# Side-chain changes in a minibinder for an Aquimarina glycosyltransferase

Target, a glycosyltransferase from Aquimarina, possibly a single domain of it: MKTGIIIPCNNKDKSFDITVFLNFIQKENDFHLCFVNDGSKNKSIDKLENIQSSYPHKTSIINIKKNSAKAAAVRAGAKYLQNRNDIRLVELPL

Starting minibinder, 83 residues: ESYMLARLSADRAIYAKRDKNGRLYLEFVGPDGDRRFDSLEELAAFLREHYPDYEVIWDEDGLIVALPNGKADFIANPFKENQ

The predicted pose of the binder on its target:
Amino acid sequence: MKTGIIIPCNNKDKSFDITVFLNFIQKENDFHLCFVNDGSKNKSIDKLENIQSSYPHKTSIINIKKNSAKAAAVRAGAKYLQNRNDIRLVELPL
Amino acid sequence: ESYMLARLSADRAIYAKRDKNGRLYLEFVGPDGDRRFDSLEELAAFLREHYPDYEVIWDEDGLIVALPNGKADFIANPFKENQ
């Protein structure tokens, strides 16, 4: 049983560094990172595909319609994680 | 007129479309042909039957189509704006 973490991807956040999440997830087996992508085109999102492909059982990418509200992104991530059999706890972003 | 709701793969996509009378419907475009659906429930049932590797999560708010590899698409229910 894992803790699910919802991570909305923000195309405006220049300090968003996907490698921090990579370093975390490499050594952790009790967490599942759910990235919610709103169709923004930036280099951080391209790196997400590589991380997800390397750790497919510990990471997910949820694509939502461009211009969706952040609340809708969080709701989509929560719905996805709550329906997985290997997730016990879902943590929402602040 | 139509707009894409999700691209599931290079050759599979879901669109929202309106017919000649302006009635909204869903279209699944795939390599074996196109299919029309008048509800998310019908689309979900089709995907579960014909694409058993997809994990399909459907409720009144929307449809999630997830692959075993951890990638998914969320489609907000387009029929709610007319209820």

The site consists of a target strand running through Ile61, Ile62, Asn63 and Ile64, and a neighbouring helical surface that carries Ala76, Lys79, Tyr80 and Asn83. In the starting design, binder Gly70, Ala72 and Phe74 pair with that strand through backbone hydrogen bonds. Binder Ile57, Ile64 and Ala66 lie against the helix, and binder Asp59 forms a salt bridge with target Lys79.

The structures here are computed, and each gain or loss in binding is a prediction rather than a measurement. Every change is made in the binder, and each variant is compared with the parent sequence, the best design up to that point.

## Phe74Leu

Phe74Leu is predicted to weaken binding greatly. In the parent sequence, Phe74 hydrogen bonds to the backbone of target Asn63 and rests its ring against target Ile64 and Ala76, bridging strand and helix. With leucine, the complex cannot be modelled with confidence. Leucine is also hydrophobic, so the likely problem is the loss of the ring's size and flat shape. Phe74 stays.

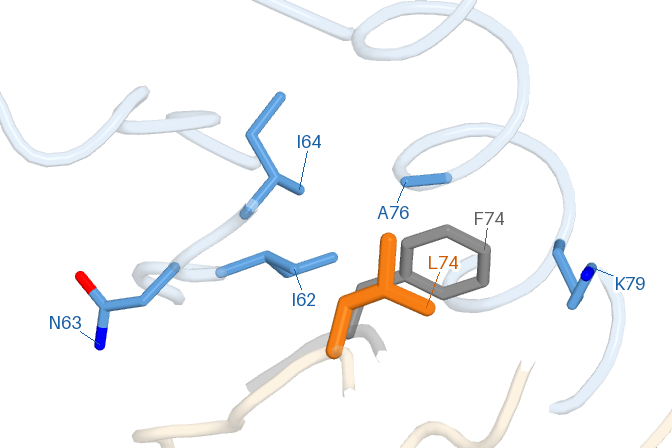
Phe74Leu near target Asn63, Ile64 and Ala76, with the old side chain in gray, the new one in orange and target residues in blue. Throughout, dashed lines are the polar contacts of just the one model drawn; the text counts only contacts that most of the models share.

## Phe74Val

Predicted binding also weakens with Phe74Val, and the change is dropped. Again there is no reliable bound structure from which to read new contacts. Valine is short and branches next to the backbone, so it probably cannot span the surface that phenylalanine covers between target Ile64 and Ala76.

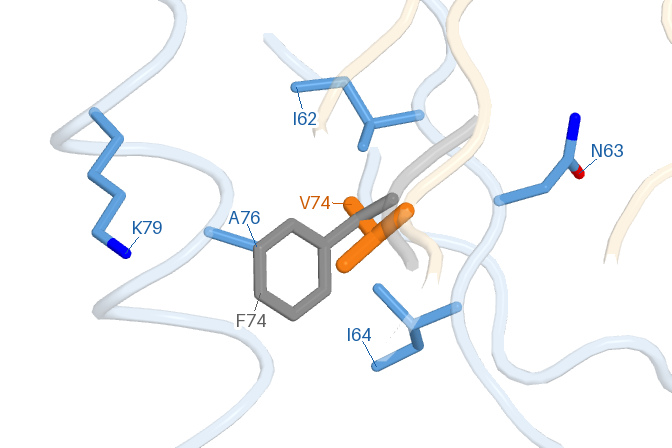
Phe74Val with target Ile62, Asn63, Ile64, Ala76 and Lys79.

## Tyr3Trp

Tyr3Trp leaves predicted binding about the same. Position 3 lies in the binder's first strand, and neither ring makes a lasting contact with the target, so the larger one has no evident surface to bury. The parent sequence keeps Tyr3.

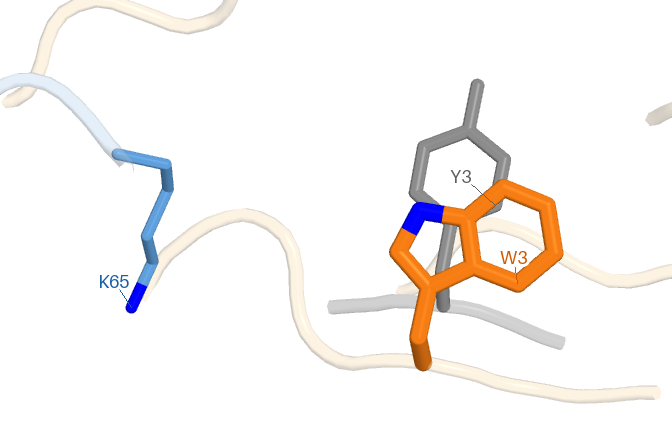
Tyr3Trp with target Lys65.

## Ala72Gly

Ala72Gly is predicted to strengthen binding and is carried forward. Binder Ala72 sits in the pairing strand, with its methyl group against target Ile62 and Tyr80. Glycine gives up that packing, keeps the backbone pairing with target Ile61 and Asn63, and adds a backbone hydrogen bond to Asn63. Removing the methyl may let the strands settle together more comfortably among the present neighbours, although glycine is usually a poor strand former.

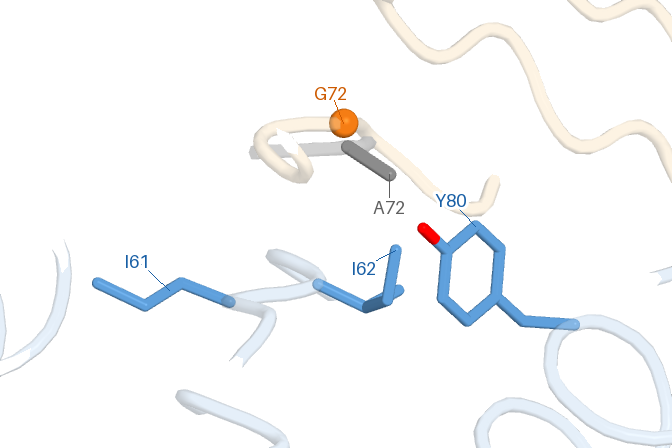
Ala72Gly with target Ile61, Ile62 and Tyr80.

## Ile64Leu

With Ile64Leu, binding is predicted to strengthen, and this variant becomes the parent sequence. Binder Ile64, in the strand preceding the pairing strand, touches target Lys79 and Tyr80. Leucine keeps Tyr80 and trades Lys79 for target Ile62 and Ala76. Its branch lies farther from the backbone, which plausibly lets it reach the hydrophobic surface between the target's strand and helix.

Nearby contacts shift too. Binder Glu55 gains a hydrogen bond to target Asn83 as binder Ile57 loses its contact there, and binder Phe74 now reaches target Ala69.

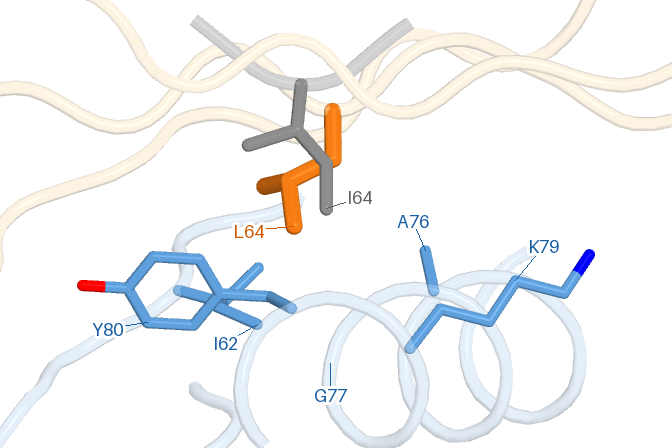
Ile64Leu among target Ile62, Ala76, Gly77, Lys79 and Tyr80.

## Ala66Arg

Ala66Arg is predicted to weaken binding, so Ala66 stays. The alanine lies against target Tyr80. Arginine keeps that contact and adds a hydrogen bond to the tyrosine, while binder Gly72 picks up a backbone hydrogen bond to target Asn63. However, binder Glu55 loses its contacts with target Tyr80 and Asn83, and binder Lys71 loses its hydrogen bond to target Gln52. The long side chain seems to disturb its neighbours by more than the new bonds repay.

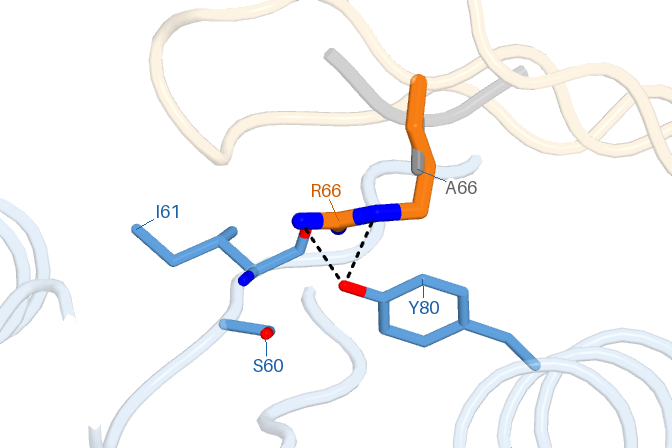
Ala66Arg with target Ser60, Ile61 and Tyr80.

## Phe74Ile

A large weakening of binding is predicted for Phe74Ile. In this parent sequence the phenylalanine ring touches target Ile64, Ala69, Ala72, Ala73 and Ala76, a patch whose small alanine side chains leave room for a broad partner. Isoleucine yields no trustworthy model of the complex and is discarded. Together with leucine and valine, it suggests that a smaller aliphatic group cannot fill this space.

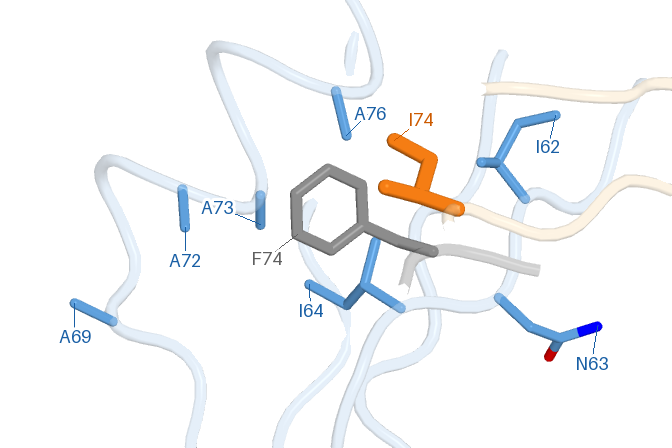
Phe74Ile with target Ile64, Ala69, Ala72, Ala73 and Ala76.

## Asp73Ile

Asp73Ile makes no real difference to predicted binding and is not kept. Side chains alternate sides along a strand, so binder position 73 should point away from the face that holds Phe74. Both aspartate and isoleucine only graze target Asn63. A backbone hydrogen bond appears between binder Met4 and target Lys65, with no clear benefit.

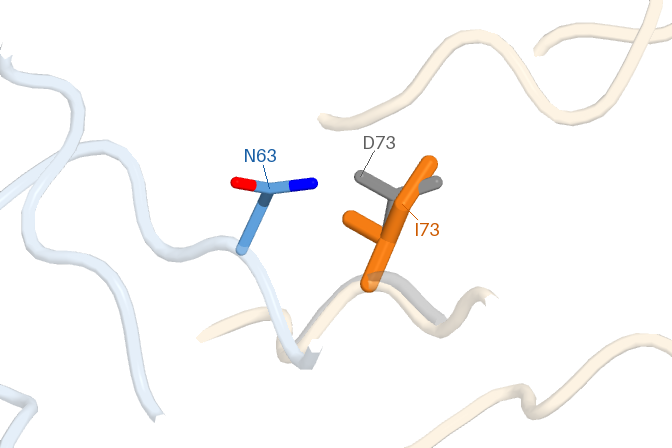
Asp73Ile beside target Asn63.

## Gly72Ala

Gly72Ala is predicted to strengthen binding, and alanine returns to the parent sequence. The backbone pairing with target Ile61 and Asn63 persists, and the methyl group again meets target Ile62, this time without touching Tyr80.

This reverses an earlier favourable change, and the only other sequence difference between the two comparisons is Ile64Leu. With binder Leu64 in place, the methyl may fit better, allowing its packing and alanine's stiffer backbone to pay off. The preference at position 72 appears to depend on its surroundings.

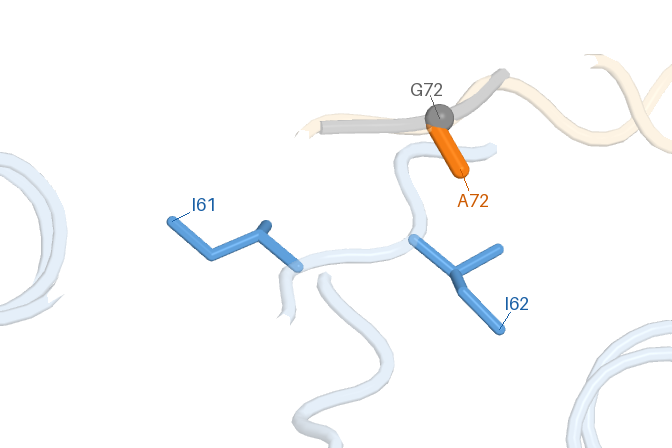
Gly72Ala with target Ile61 and Ile62.

## Phe74Tyr

Phe74Tyr is predicted to weaken binding and is set aside. Tyrosine keeps the backbone bond to target Asn63 and the contacts with target Ile64 and Ala76, but leaves target Ala69, Ala72 and Ala73 for Lys79. The hydroxyl probably suits the alanine patch poorly and pushes the ring aside.

Binder Glu55 and Ile57 also lose target Tyr80, and binder Asp61 loses its salt bridge with target Arg75. New contacts from binder Ile57, Leu64 and Ala72 to target Asn83, Lys79 and Tyr80, respectively, do not make up the difference.

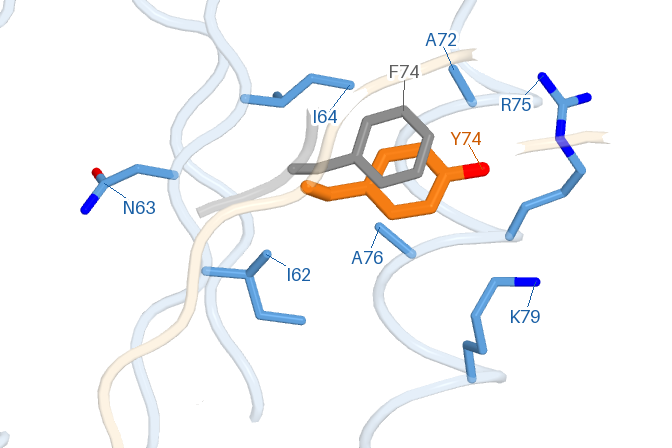
Phe74Tyr with target Ile64, Ala72, Arg75, Ala76 and Lys79.

## Glu1Ser + Met4Glu + Asp73Asn

Together, Glu1Ser + Met4Glu + Asp73Asn are predicted to strengthen binding, and all three enter the parent sequence. Binder position 1 has no persistent target contact before or after. Met4, in the first strand, only brushes target Lys65, whereas Glu4 forms a salt bridge with it. Asn73 lightly touches target Ile62 as well as Asn63. Elsewhere, binder Asp61 gains contact with target Ala72, and binder Phe74 loses target Ala69.

The new charge pair is a plausible contributor, but none of these changes is tested alone, so the gain belongs to the group.

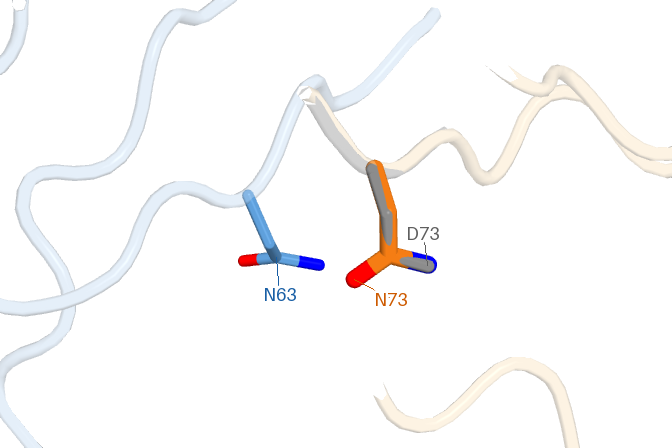
Asp73Asn, one of the three changes, beside target Asn63.

## Gln83Asn

Predicted binding is essentially unchanged by Gln83Asn. This is the binder's last residue, and neither amide engages the target steadily, so shortening the side chain has little to affect. Gln83 remains.

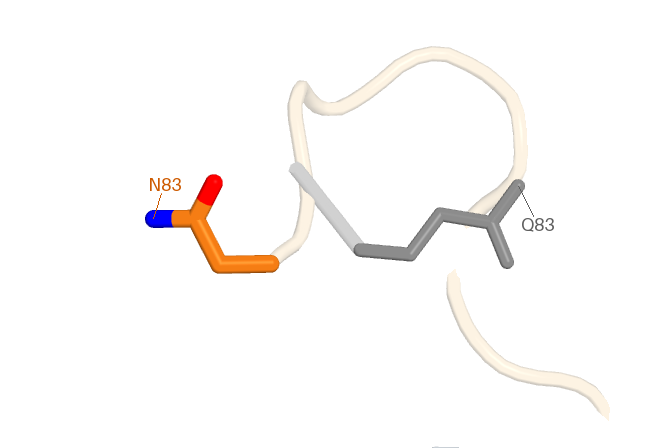
Gln83Asn, with the old binder laid onto the new pose and no target residue close enough to be drawn.

## Phe74Tyr with Ser1, Glu4 and Asn73 in place

In the updated parent sequence, Phe74Tyr is predicted to weaken binding sharply. The ring again keeps target Ile64 and Ala76 but moves from target Ala72 and Ala73 toward Lys79. Binder Ile57 gains target Asn83 and binder Ala72 gains target Tyr80, while binder Glu55 and Ile57 lose Tyr80. This time the salt bridge from binder Glu4 to target Lys65 also breaks. The repeated pattern suggests that the hydroxyl shifts how the whole binder sits, and Phe74 is retained.

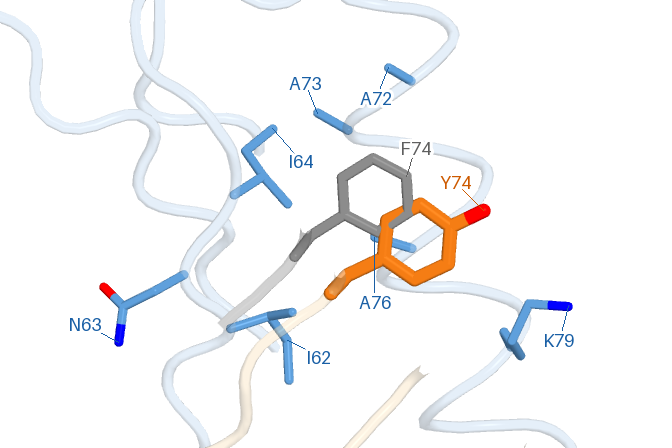
Phe74Tyr with target Ile64, Ala72, Ala73, Ala76 and Lys79.

## Asp59Trp

Asp59Trp brings a large predicted weakening of binding and is not adopted. Binder Asp59 faces the target helix from a strand and forms a salt bridge with Lys79. Tryptophan instead lies against target Arg75, Ala76 and Lys79.

Binder Glu60 gains a salt bridge with target Arg75, binder Ile57 reaches target Asn83, and the backbone of binder Gly70 bonds to target Ser60. Meanwhile, binder Glu55 and Ile57 lose target Tyr80, and binder Glu4 loses target Lys65. Such widespread rearrangement suggests that the bulky ring wedges the binder out of position.

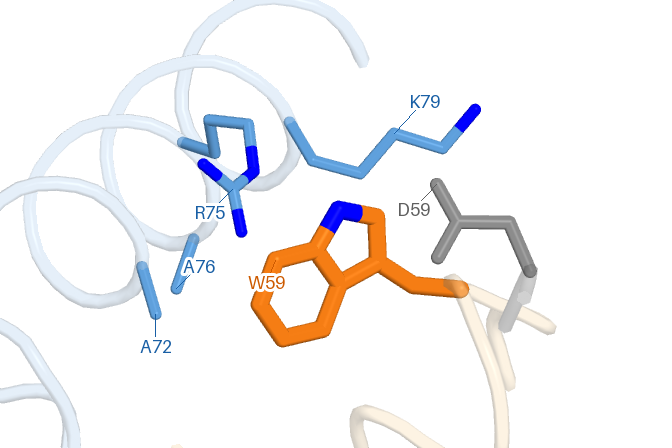
Asp59Trp with target Ala72, Arg75, Ala76 and Lys79.

## Asn21Asp

Asn21Asp has no appreciable effect on predicted binding. It adds a negative charge in a binder loop away from the interface, where neither residue has a regular target partner. The parent sequence keeps Asn21.

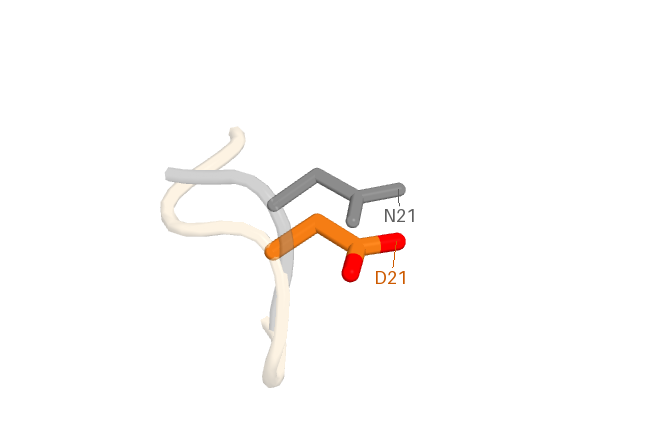
Asn21Asp, with no target residue near enough to be drawn.

## Trp58Gln

Binding is predicted to hold level with Trp58Gln, which is not carried forward. Although position 58 lies between binder Ile57 and Asp59, neither tryptophan nor glutamine keeps contact with the target, consistent with a side chain on the opposite face of the strand.

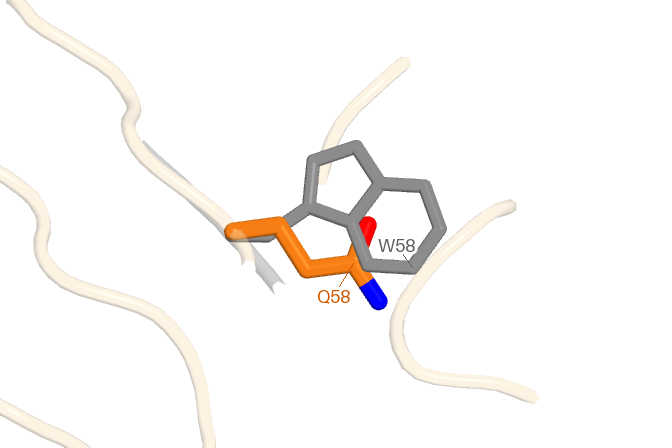
Trp58Gln, with no target residue close enough to appear.

## Asp61Glu

Asp61Glu is predicted to leave binding much as it is. From a binder loop, either acid touches target Ala72 and forms a salt bridge with target Arg75. The loop and the flexible arginine presumably absorb the extra length. Asp61 stays.

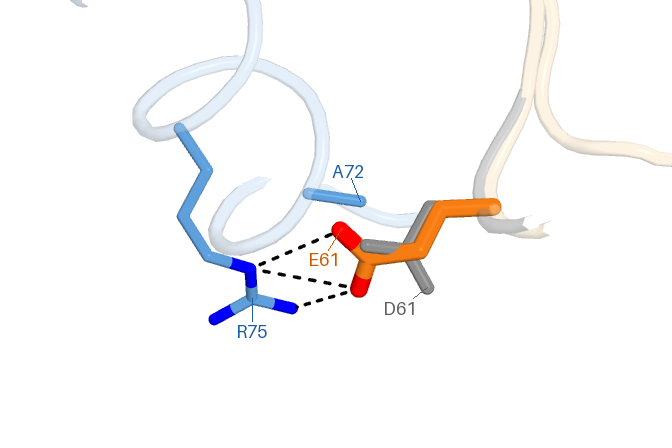
Asp61Glu with target Ala72 and Arg75.

## Ile57Val

Little change in binding is predicted for Ile57Val, and Ile57 is kept. The isoleucine lies against target Lys79 and Tyr80, whereas the shorter valine only skims target Ala76, Tyr80 and Asn83. Hydrogen bonds from binder Glu55 to target Asn83 and from binder Lys71 to target Ser53 disappear, as does the contact of binder Asp61 with target Ala72. The contacts do not explain why these losses cost so little.

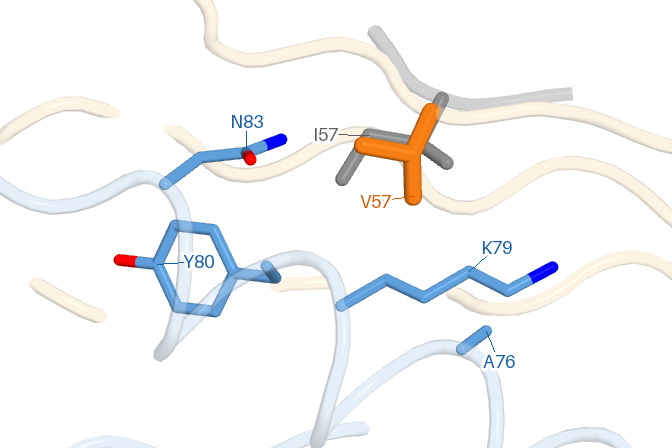
Ile57Val with target Ala76, Lys79, Tyr80 and Asn83.

## Asp59Asn

Asp59Asn leaves predicted binding roughly unchanged and is not taken up. Asparagine is close to aspartate in size but uncharged. It loses the salt bridge with target Lys79 and makes no stable contact in its place. That bridge therefore seems dispensable, which points to bulk, rather than lost charge, as the trouble with tryptophan here.

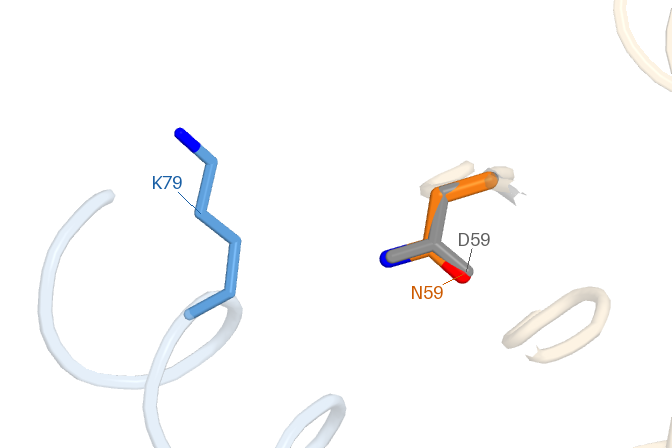
Asp59Asn beside target Lys79.

## The final design

Best sequence overall: SSYELARLSADRAIYAKRDKNGRLYLEFVGPDGDRRFDSLEELAAFLREHYPDYEVIWDEDGLLVALPNGKANFIANPFKENQ

It differs from the start by Glu1Ser + Met4Glu + Ile64Leu + Asp73Asn. It is predicted to bind far more strongly than the starting design, and its interface is modelled with confidence.

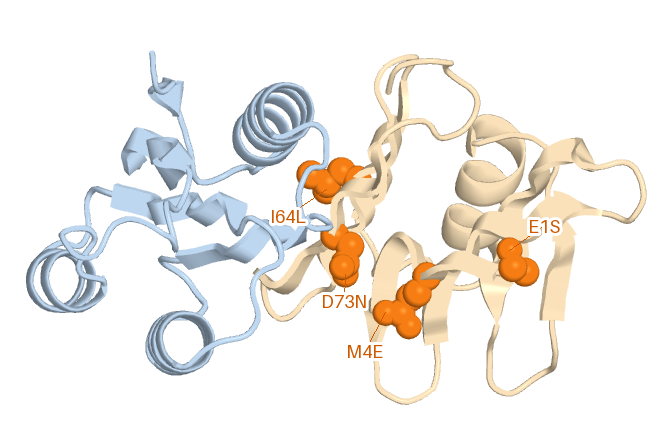
The final complex, with the target in pale blue, the binder in pale orange and side chains that differ from the start as orange spheres.

## What the predictions favor against this target

The predictions favor a binder strand that pairs, through positions 70, 72 and 74, with the backbone of target Ile61 and Asn63. Binder position 74 is the most demanding of those tested. Phenylalanine covers target Ile64, Ala72, Ala73 and Ala76, and both smaller aliphatic residues and tyrosine are predicted to weaken binding.

Beside it, leucine is preferred over isoleucine at binder position 64, where it reaches target Ile62, Ala76 and Tyr80. With that leucine present, alanine is favored over glycine at binder position 72. Binder Ala66 and Ile57 add packing around target Tyr80, although valine is tolerated at 57.

Around this core, binder Glu4, Asp59 and Asp61 meet target Lys65, Lys79 and Arg75, respectively, and binder Glu55 and Lys71 supply hydrogen bonds. The polar rim appears more forgiving: either acid serves at 61, and asparagine serves at 59. Glu4 is supported only in combination with Ser1 and Asn73.

The predictions argue against crowding the interface with tryptophan at binder position 59 or arginine at 66, since both make new contacts while displacing existing ones. Single changes at binder positions 3, 21, 58 and 83, which do not engage the target, offer no predicted gain.